Antibody Fv variants against a bacterial HNH domain-containing protein

The target was a bacterial HNH domain-containing protein: MQCGLCQREMENLTVHHLIPKQKDGAKGPKVDICSACHRQVHALFDNARLAQELNTVEKLQEEPQMKKFLAWVRKQKPDKRIKVNR

The starting Fv, numbered sequentially along each chain, was: VH: EVQLVQSGAEVKKPGSSVKVSCKASGGSFSLLNISWVRQAPGQGLEWMGGIALLFGEANYAQKFQGRVTITADESTSTAYMELSSLRSEDTAVYYCARIFLPGTTGGDSWGQGTLVTVSS VL: NFMLTQPHSVSESPGKTVTISCTRSSGEIGKSYVYWYQQRPGSAPTTVIYRFDERPSGVPDRFSGSIDSSSNSASLTISGLKTEDEADYYCQSYDSSSKIAVFGGGTKLTVL

Predicted starting complex, target first:
Amino acid sequence: MQCGLCQREMENLTVHHLIPKQKDGAKGPKVDICSACHRQVHALFDNARLAQELNTVEKLQEEPQMKKFLAWVRKQKPDKRIKVNR
Amino acid sequence: EVQLVQSGAEVKKPGSSVKVSCKASGGSFSLLNISWVRQAPGQGLEWMGGIALLFGEANYAQKFQGRVTITADESTSTAYMELSSLRSEDTAVYYCARIFLPGTTGGDSWGQGTLVTVSS
Amino acid sequence: NFMLTQPHSVSESPGKTVTISCTRSSGEIGKSYVYWYQQRPGSAPTTVIYRFDERPSGVPDRFSGSIDSSSNSASLTISGLKTEDEADYYCQSYDSSSKIAVFGGGTKLTVL
């Protein structure tokens, strides 16, 4: 199954709430992303910024730090464990 | 919403090449995945290849490997498909399409199609 | 590489339910998303199902998708058939190892 951020073919995906649950996002839009992308999103961005500025897949993909991570992670094997960077 | 507008119909001789354009508007071009799908008269849809613009990666169906080249020009928001060594069986309508990705906003978009006729 | 096999044609009366199958020849059907497209004569295709069973905005809820691991297939089900549903229907999935898309052969739906 294809990750919604890095677009790698993955065996398993996690659910990311584009508006964090802590900002009343539990009923809002969701995306299926790999664990590496999910961890990196939360390593880079706090819930306020996610809710206000990065609340679509496109906004996440365009964000400079995330875009750099996506270009790198896309070259990694799907089963490789990725350390997150802050 | 993303809109895709293709170049006009072409008549080509066997052995020549054709290059079809696909101009995108209404979205962020660098985030699109653009596929090229053809349909011969009375036949089904056939995926030829695609480009993931976020990563600059093109992938091709094995049937077309070596004959098809898919490129993009970010400055004009235009994707291209070039098919070389044309044969009569390459007569088809050629579509560009934004294939829907998991978790992206909006639906898919298909161009209007470009008829390419290969005849001697 | 794999193939997606669809019945060549199906037909049913208005108001009834039809199911169009899409069988994957190798690899597991549930490991790559399945999409369904509708193509009316003279028109470009449009998506009616994405990610196995999800509907894009504007697609009626009488269109539904499912998968069956035991038969290694996906299905498009259209309930409450209308004459406007008469079209060609294609399934599509991905070969994850080669990063290519594969279309089924298509199914002509006739509403009589």

All structures and effects on binding described here were computed by prediction, and none was measured in a laboratory.

In round 1, light-chain P56Q was predicted to leave the interaction with the target about the same. Neither proline nor glutamine at this CDR-L2 position made steady contact with the target. Elsewhere, heavy-chain T105 lost a hydrogen bond to target E58 at no evident cost. The starting design was kept.

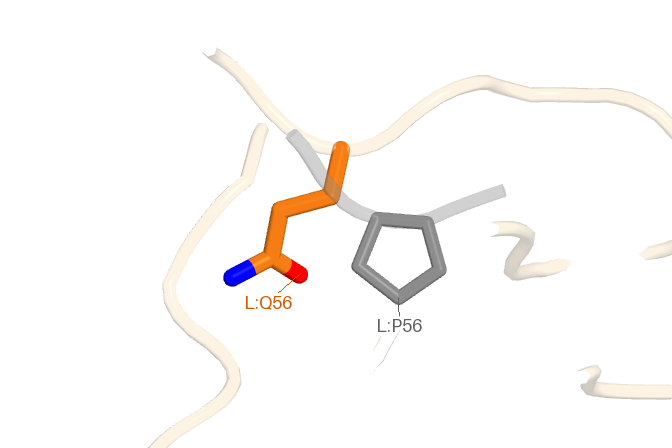
Light-chain P56Q, with the old side chain gray and the new one orange; target residues, blue in close-ups, are too distant to appear here. Each close-up shows one of several predicted models, with close polar atoms joined by dashes; the discussion ignores those that don't recur across predictions.

In round 2, heavy-chain G103I + light-chain Y33F likely made the Fv a far looser binder. Heavy-chain G103 in CDR-H3 had grazed target K30, V31 and V57, while light-chain Y33 in CDR-L1 had rested against target M1 and hydrogen-bonded to target D32. The variant could not be placed reliably on the target. Isoleucine may have crowded the loop, and phenylalanine lacks the hydroxyl for that bond, but the effects could not be separated. Both were dropped.

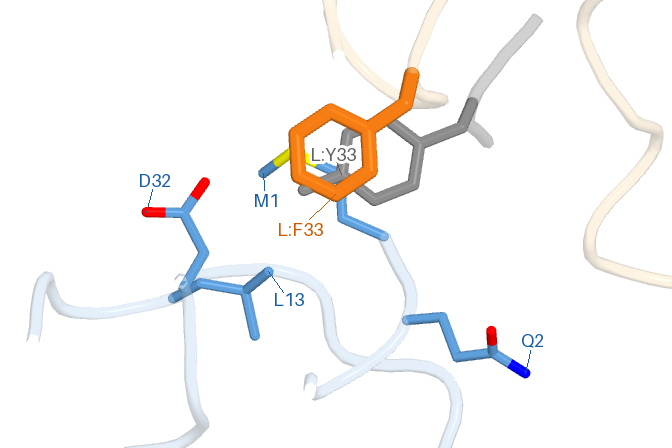
Light-chain Y33F beside target M1, Q2, L13 and D32.

With heavy-chain L31V in place for round 3, the modelled Fv appeared to outbind the best design so far. Leucine at this CDR-H1 position had touched target E58 and E62. Valine kept those contacts and added target Q61, suggesting that a shorter, branched side chain fitted this helix better. It was carried forward.

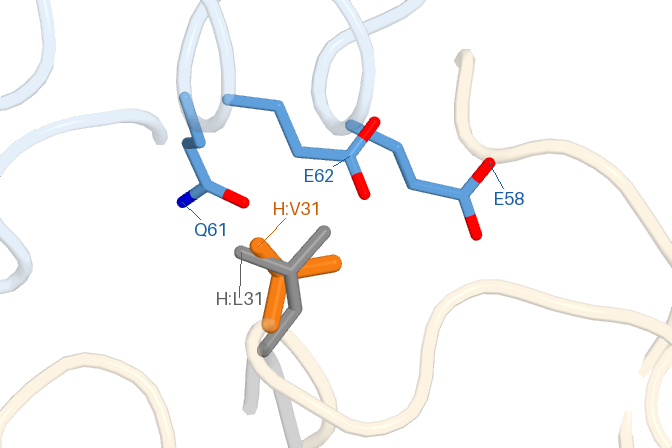
Heavy-chain L31V beside target E58, Q61 and E62.

Introduced in round 4, heavy-chain F55H + light-chain Y33R was a large setback for predicted binding. Heavy-chain F55 in CDR-H2 had nestled against target C6, Q7, L70 and R74. Histidine hydrogen-bonded to the target C6 backbone but lost the hydrophobic contact with target L70. Light-chain R33 gave up target M1 while forming a salt bridge to target D32 and a hydrogen bond to the target Q2 backbone. The Fv shifted, and heavy-chain V31, N33 and L54 each lost a contact. New polar bonds apparently did not repay the disturbed fit, and the pair was discarded.

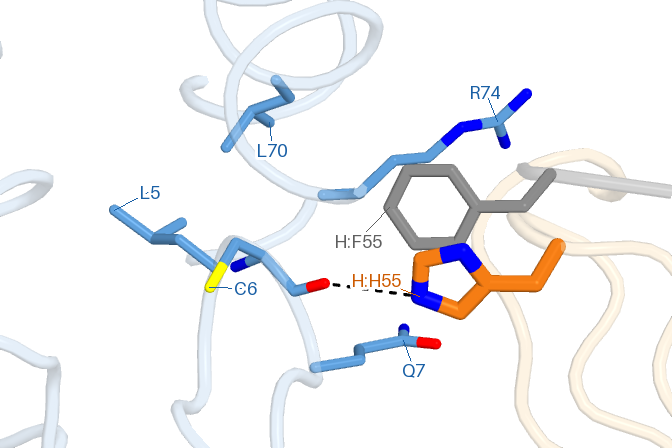
Heavy-chain F55H among target L5, C6, Q7, L70 and R74.

For the heavy-chain A52N + light-chain E28S variant of round 5, computed affinity rose. Heavy-chain A52 in CDR-H2 had hardly reached target Q7, whereas asparagine hydrogen-bonded to it, and heavy-chain N33 ceased to. Light-chain position 28 in CDR-L1 had no steady contact before or after. Among other changes, light-chain Y94 met target Q2 and light-chain R51 lost its salt bridge to target D32. Amide pairing with target Q7 was a plausible cause, though not isolated. Both substitutions were kept.

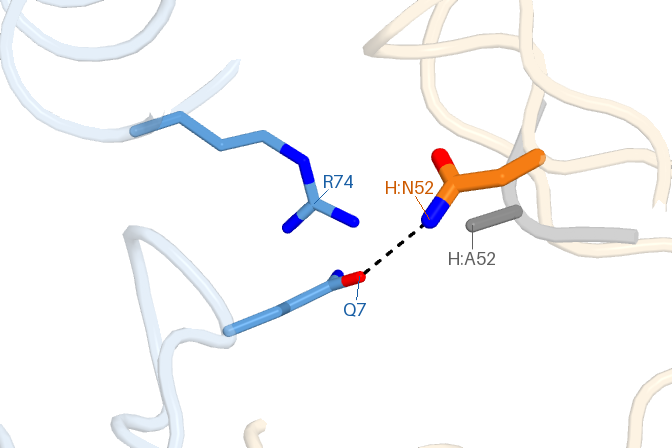
Heavy-chain A52N beside target Q7 and R74.

In round 6, heavy-chain V31L was predicted to weaken the interaction greatly. Valine had lain against target E58, Q61 and E62, and restoring leucine left no dependable binding geometry. The direction agreed with round 3, although the contacts did not explain why leucine was more disruptive here than in the starting design. Valine stayed.

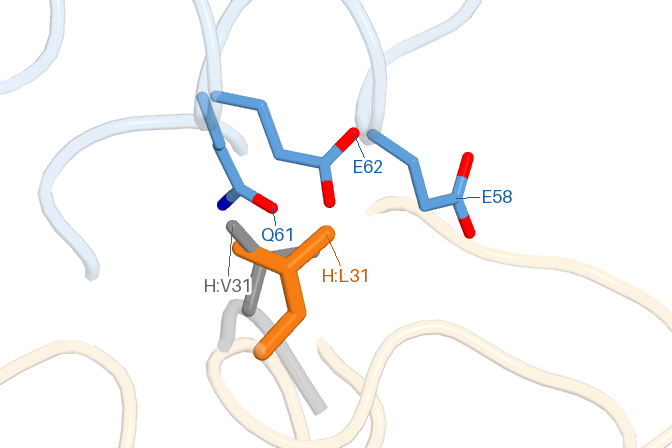
Heavy-chain V31L beside target E58, Q61 and E62.

In round 7, heavy-chain G56D + D108T likely gave a tighter binder than the best design so far. Neither position, in CDR-H2 and CDR-H3 respectively, steadily touched the target before or after. Heavy-chain F100 gained contact with target Q2, while heavy-chain L54 lost contact with target K67. An indirect effect on loop shape was possible, but the contacts offered no clear explanation. Both were carried forward.

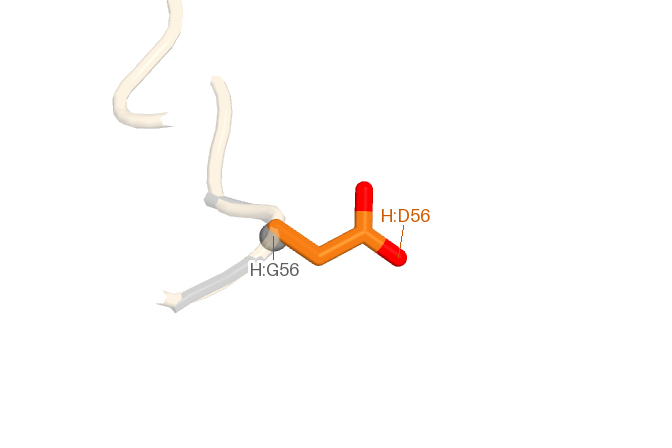
Heavy-chain G56D, with no target residue near enough to draw.

With heavy-chain E57D + light-chain Y33N in place for round 8, the modelled Fv appeared to underperform the best design so far. Heavy-chain E57 in CDR-H2 had formed a salt bridge with target R74, which aspartate only brushed. Light-chain N33 retained neither the tyrosine's contact with target M1 nor its hydrogen bond to target D32. Both replacements may have been too short for their partners, and neither was kept.

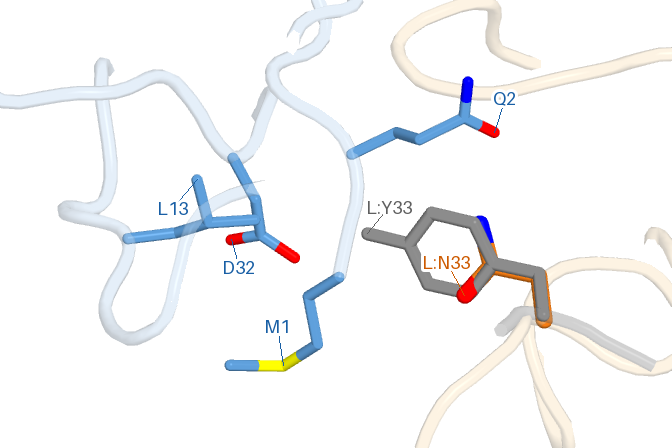
Light-chain Y33N beside target M1, Q2, L13 and D32.

Introduced in round 9, heavy-chain F55Y + G103Y was a major setback for computed binding. Like histidine earlier, heavy-chain Y55 hydrogen-bonded to the target C6 backbone and lost target L70. Heavy-chain Y103 pressed against target Q2 and Q7, whereas glycine had skimmed target G4, V31 and V57. The Fv moved, parting heavy-chain F100 from target Q2 and breaking the contacts of light-chain K31 and F52 with target M1. Added bulk at either site could have displaced it. The pair was dropped.

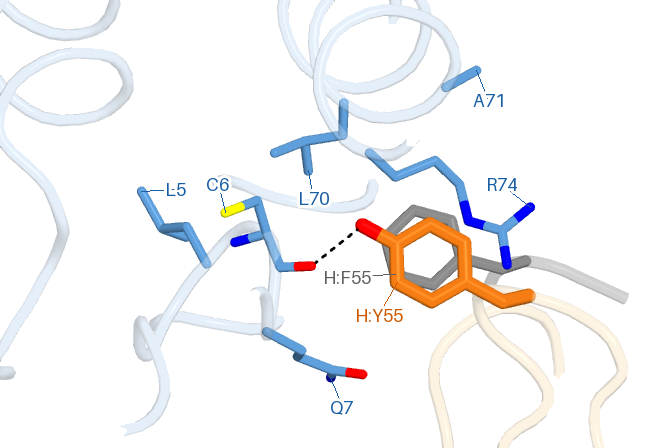
Heavy-chain F55Y among target L5, C6, Q7, L70, A71 and R74.

For the heavy-chain A58I variant of round 10, predicted affinity rose. Neither residue at this CDR-H2 position held a steady target contact, although light-chain S32 gained a hydrogen bond to target Q2. The larger hydrophobic side chain may have steadied the Fv internally, something the interface contacts could not establish. It was carried forward.

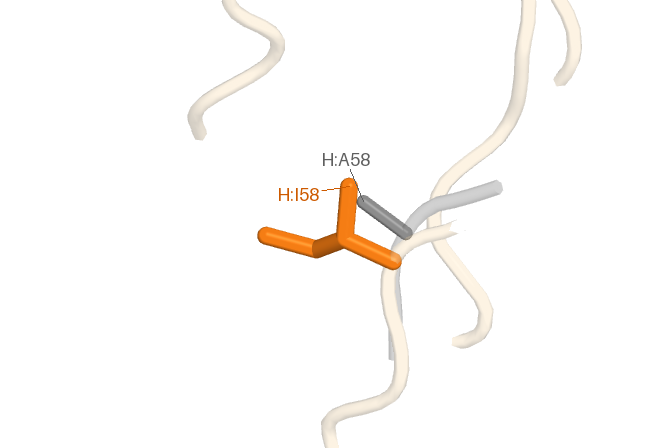
Heavy-chain A58I, with no target residue near enough to draw.

In round 11, heavy-chain P102V was predicted to weaken the interaction. This CDR-H3 proline had fitted against target Q2, G4 and Q7. Valine lost target Q2, and nearby heavy-chain F100 came away from target Q2 and Q7. New bonds from light-chain R51 to target K30 and D32 apparently did not compensate. Proline was retained.

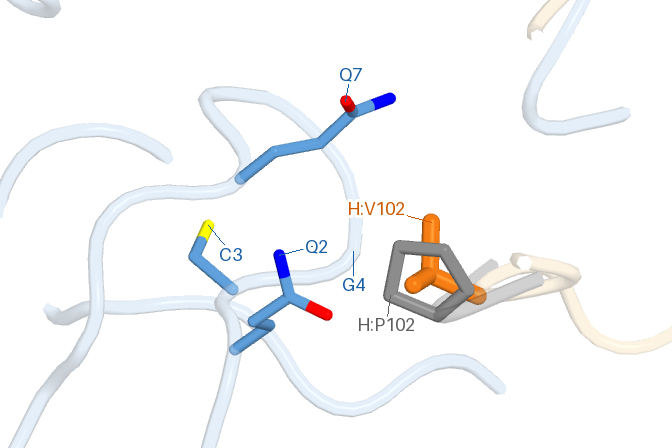
Heavy-chain P102V beside target Q2, C3, G4 and Q7.

In round 12, heavy-chain P102M likely produced a looser binder. Methionine kept target Q2 and G4 but lost target Q7, and heavy-chain F100 again disengaged. Since a branched and a flexible side chain both fell short, the proline ring probably held the loop in a shape that suited the target. Proline again stayed.

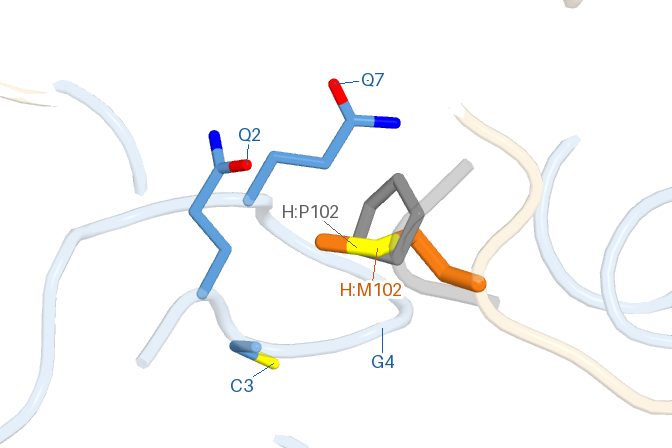
Heavy-chain P102M beside target Q2, C3, G4 and Q7.

With heavy-chain N52Q in place for round 13, the modelled Fv appeared to fall far behind the best design so far. The hydrogen bond to target Q7 gave way to glancing contact with target Q7 and R74, and heavy-chain F100 and P102 also lost their hold on target Q7. Glutamine carries the same amide one methylene farther out, so exact placement seemed to matter. Asparagine was kept.

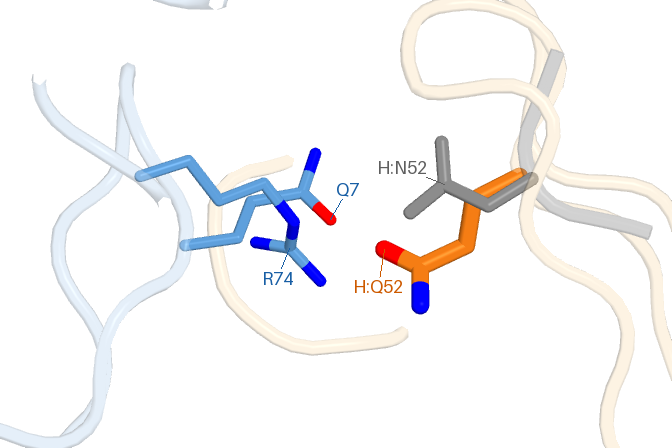
Heavy-chain N52Q beside target Q7 and R74.

Introduced in round 14, heavy-chain E57T + I99L was a severe setback for predicted binding. Short, uncharged threonine could not maintain the salt bridge to target R74. Heavy-chain position 99 in CDR-H3 had no steady contact either way, but its neighbours F100 and P102 lost target Q7. The missing charge, an altered loop or both may have been responsible. The pair was discarded.

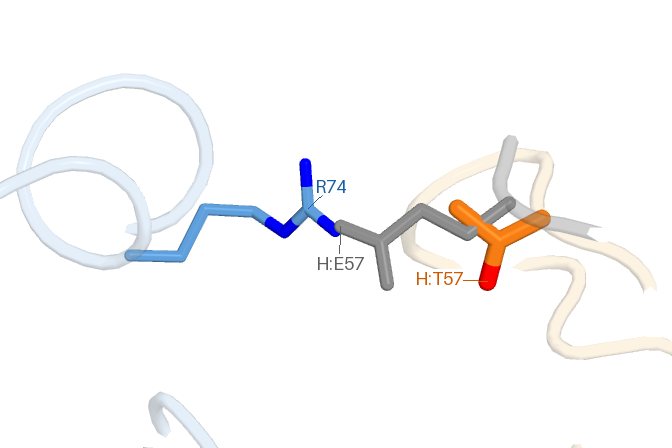
Heavy-chain E57T beside target R74.

For the heavy-chain L54S + light-chain G30L variant of round 15, computed affinity fell sharply. Heavy-chain L54 in CDR-H2 had leaned on target Q61, which serine scarcely reached. Light-chain position 30 in CDR-L1 only grazed target M1 as either residue, but adjacent K31 lost its close fit with target E9. Lost nonpolar surface or reduced loop flexibility could each have contributed. Neither substitution was kept.

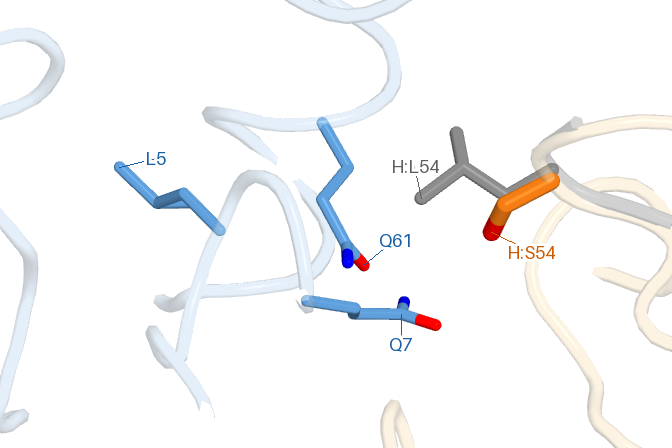
Heavy-chain L54S beside target L5, Q7 and Q61.

The best design overall came from round 10 and was predicted to bind far better than the start, with a confidently modelled interface. It carried heavy-chain L31V + A52N + G56D + A58I + D108T and light-chain E28S.

Its sequence was: VH: EVQLVQSGAEVKKPGSSVKVSCKASGGSFSVLNISWVRQAPGQGLEWMGGINLLFDEINYAQKFQGRVTITADESTSTAYMELSSLRSEDTAVYYCARIFLPGTTGGTSWGQGTLVTVSS VL: NFMLTQPHSVSESPGKTVTISCTRSSGSIGKSYVYWYQQRPGSAPTTVIYRFDERPSGVPDRFSGSIDSSSNSASLTISGLKTEDEADYYCQSYDSSSKIAVFGGGTKLTVL

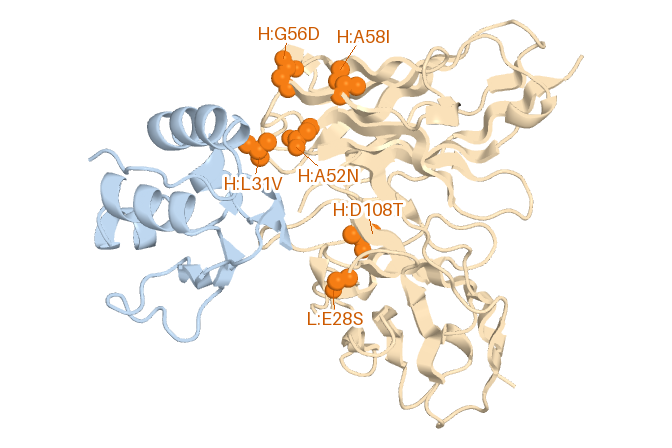
The whole final complex, with the target pale blue, the Fv pale orange and side chains that differ from the start as orange spheres.

The predictions favored a binder that surrounded target Q7 with a short amide at heavy-chain 52, phenylalanines at heavy-chain 55 and 100, and proline at heavy-chain 102. Along the target helices, they favored compact valine at heavy-chain 31 against target E58, Q61 and E62, leucine at heavy-chain 54 against target Q61, and glutamate at heavy-chain 57, long enough to pair with target R74. Heavy-chain S28 added a hydrogen bond to target E62. Aromatic light-chain Y33 and F52 covered target M1, while polar light-chain K31, S32 and S96 engaged target M1, Q2 and E9.

Single substitutions supported the choices at heavy-chain 31, 52 and 102, as well as isoleucine at heavy-chain 58 outside the contact surface. The other preferences rested on paired substitutions or contacts alone. The predictions disfavored lengthening heavy-chain V31 or N52 and replacing heavy-chain P102. With less certainty about the cause, they also disfavored shortening heavy-chain L54 or E57, enlarging heavy-chain G103, replacing light-chain Y33, and trading the hydrophobic fit of heavy-chain F55 for a hydrogen bond.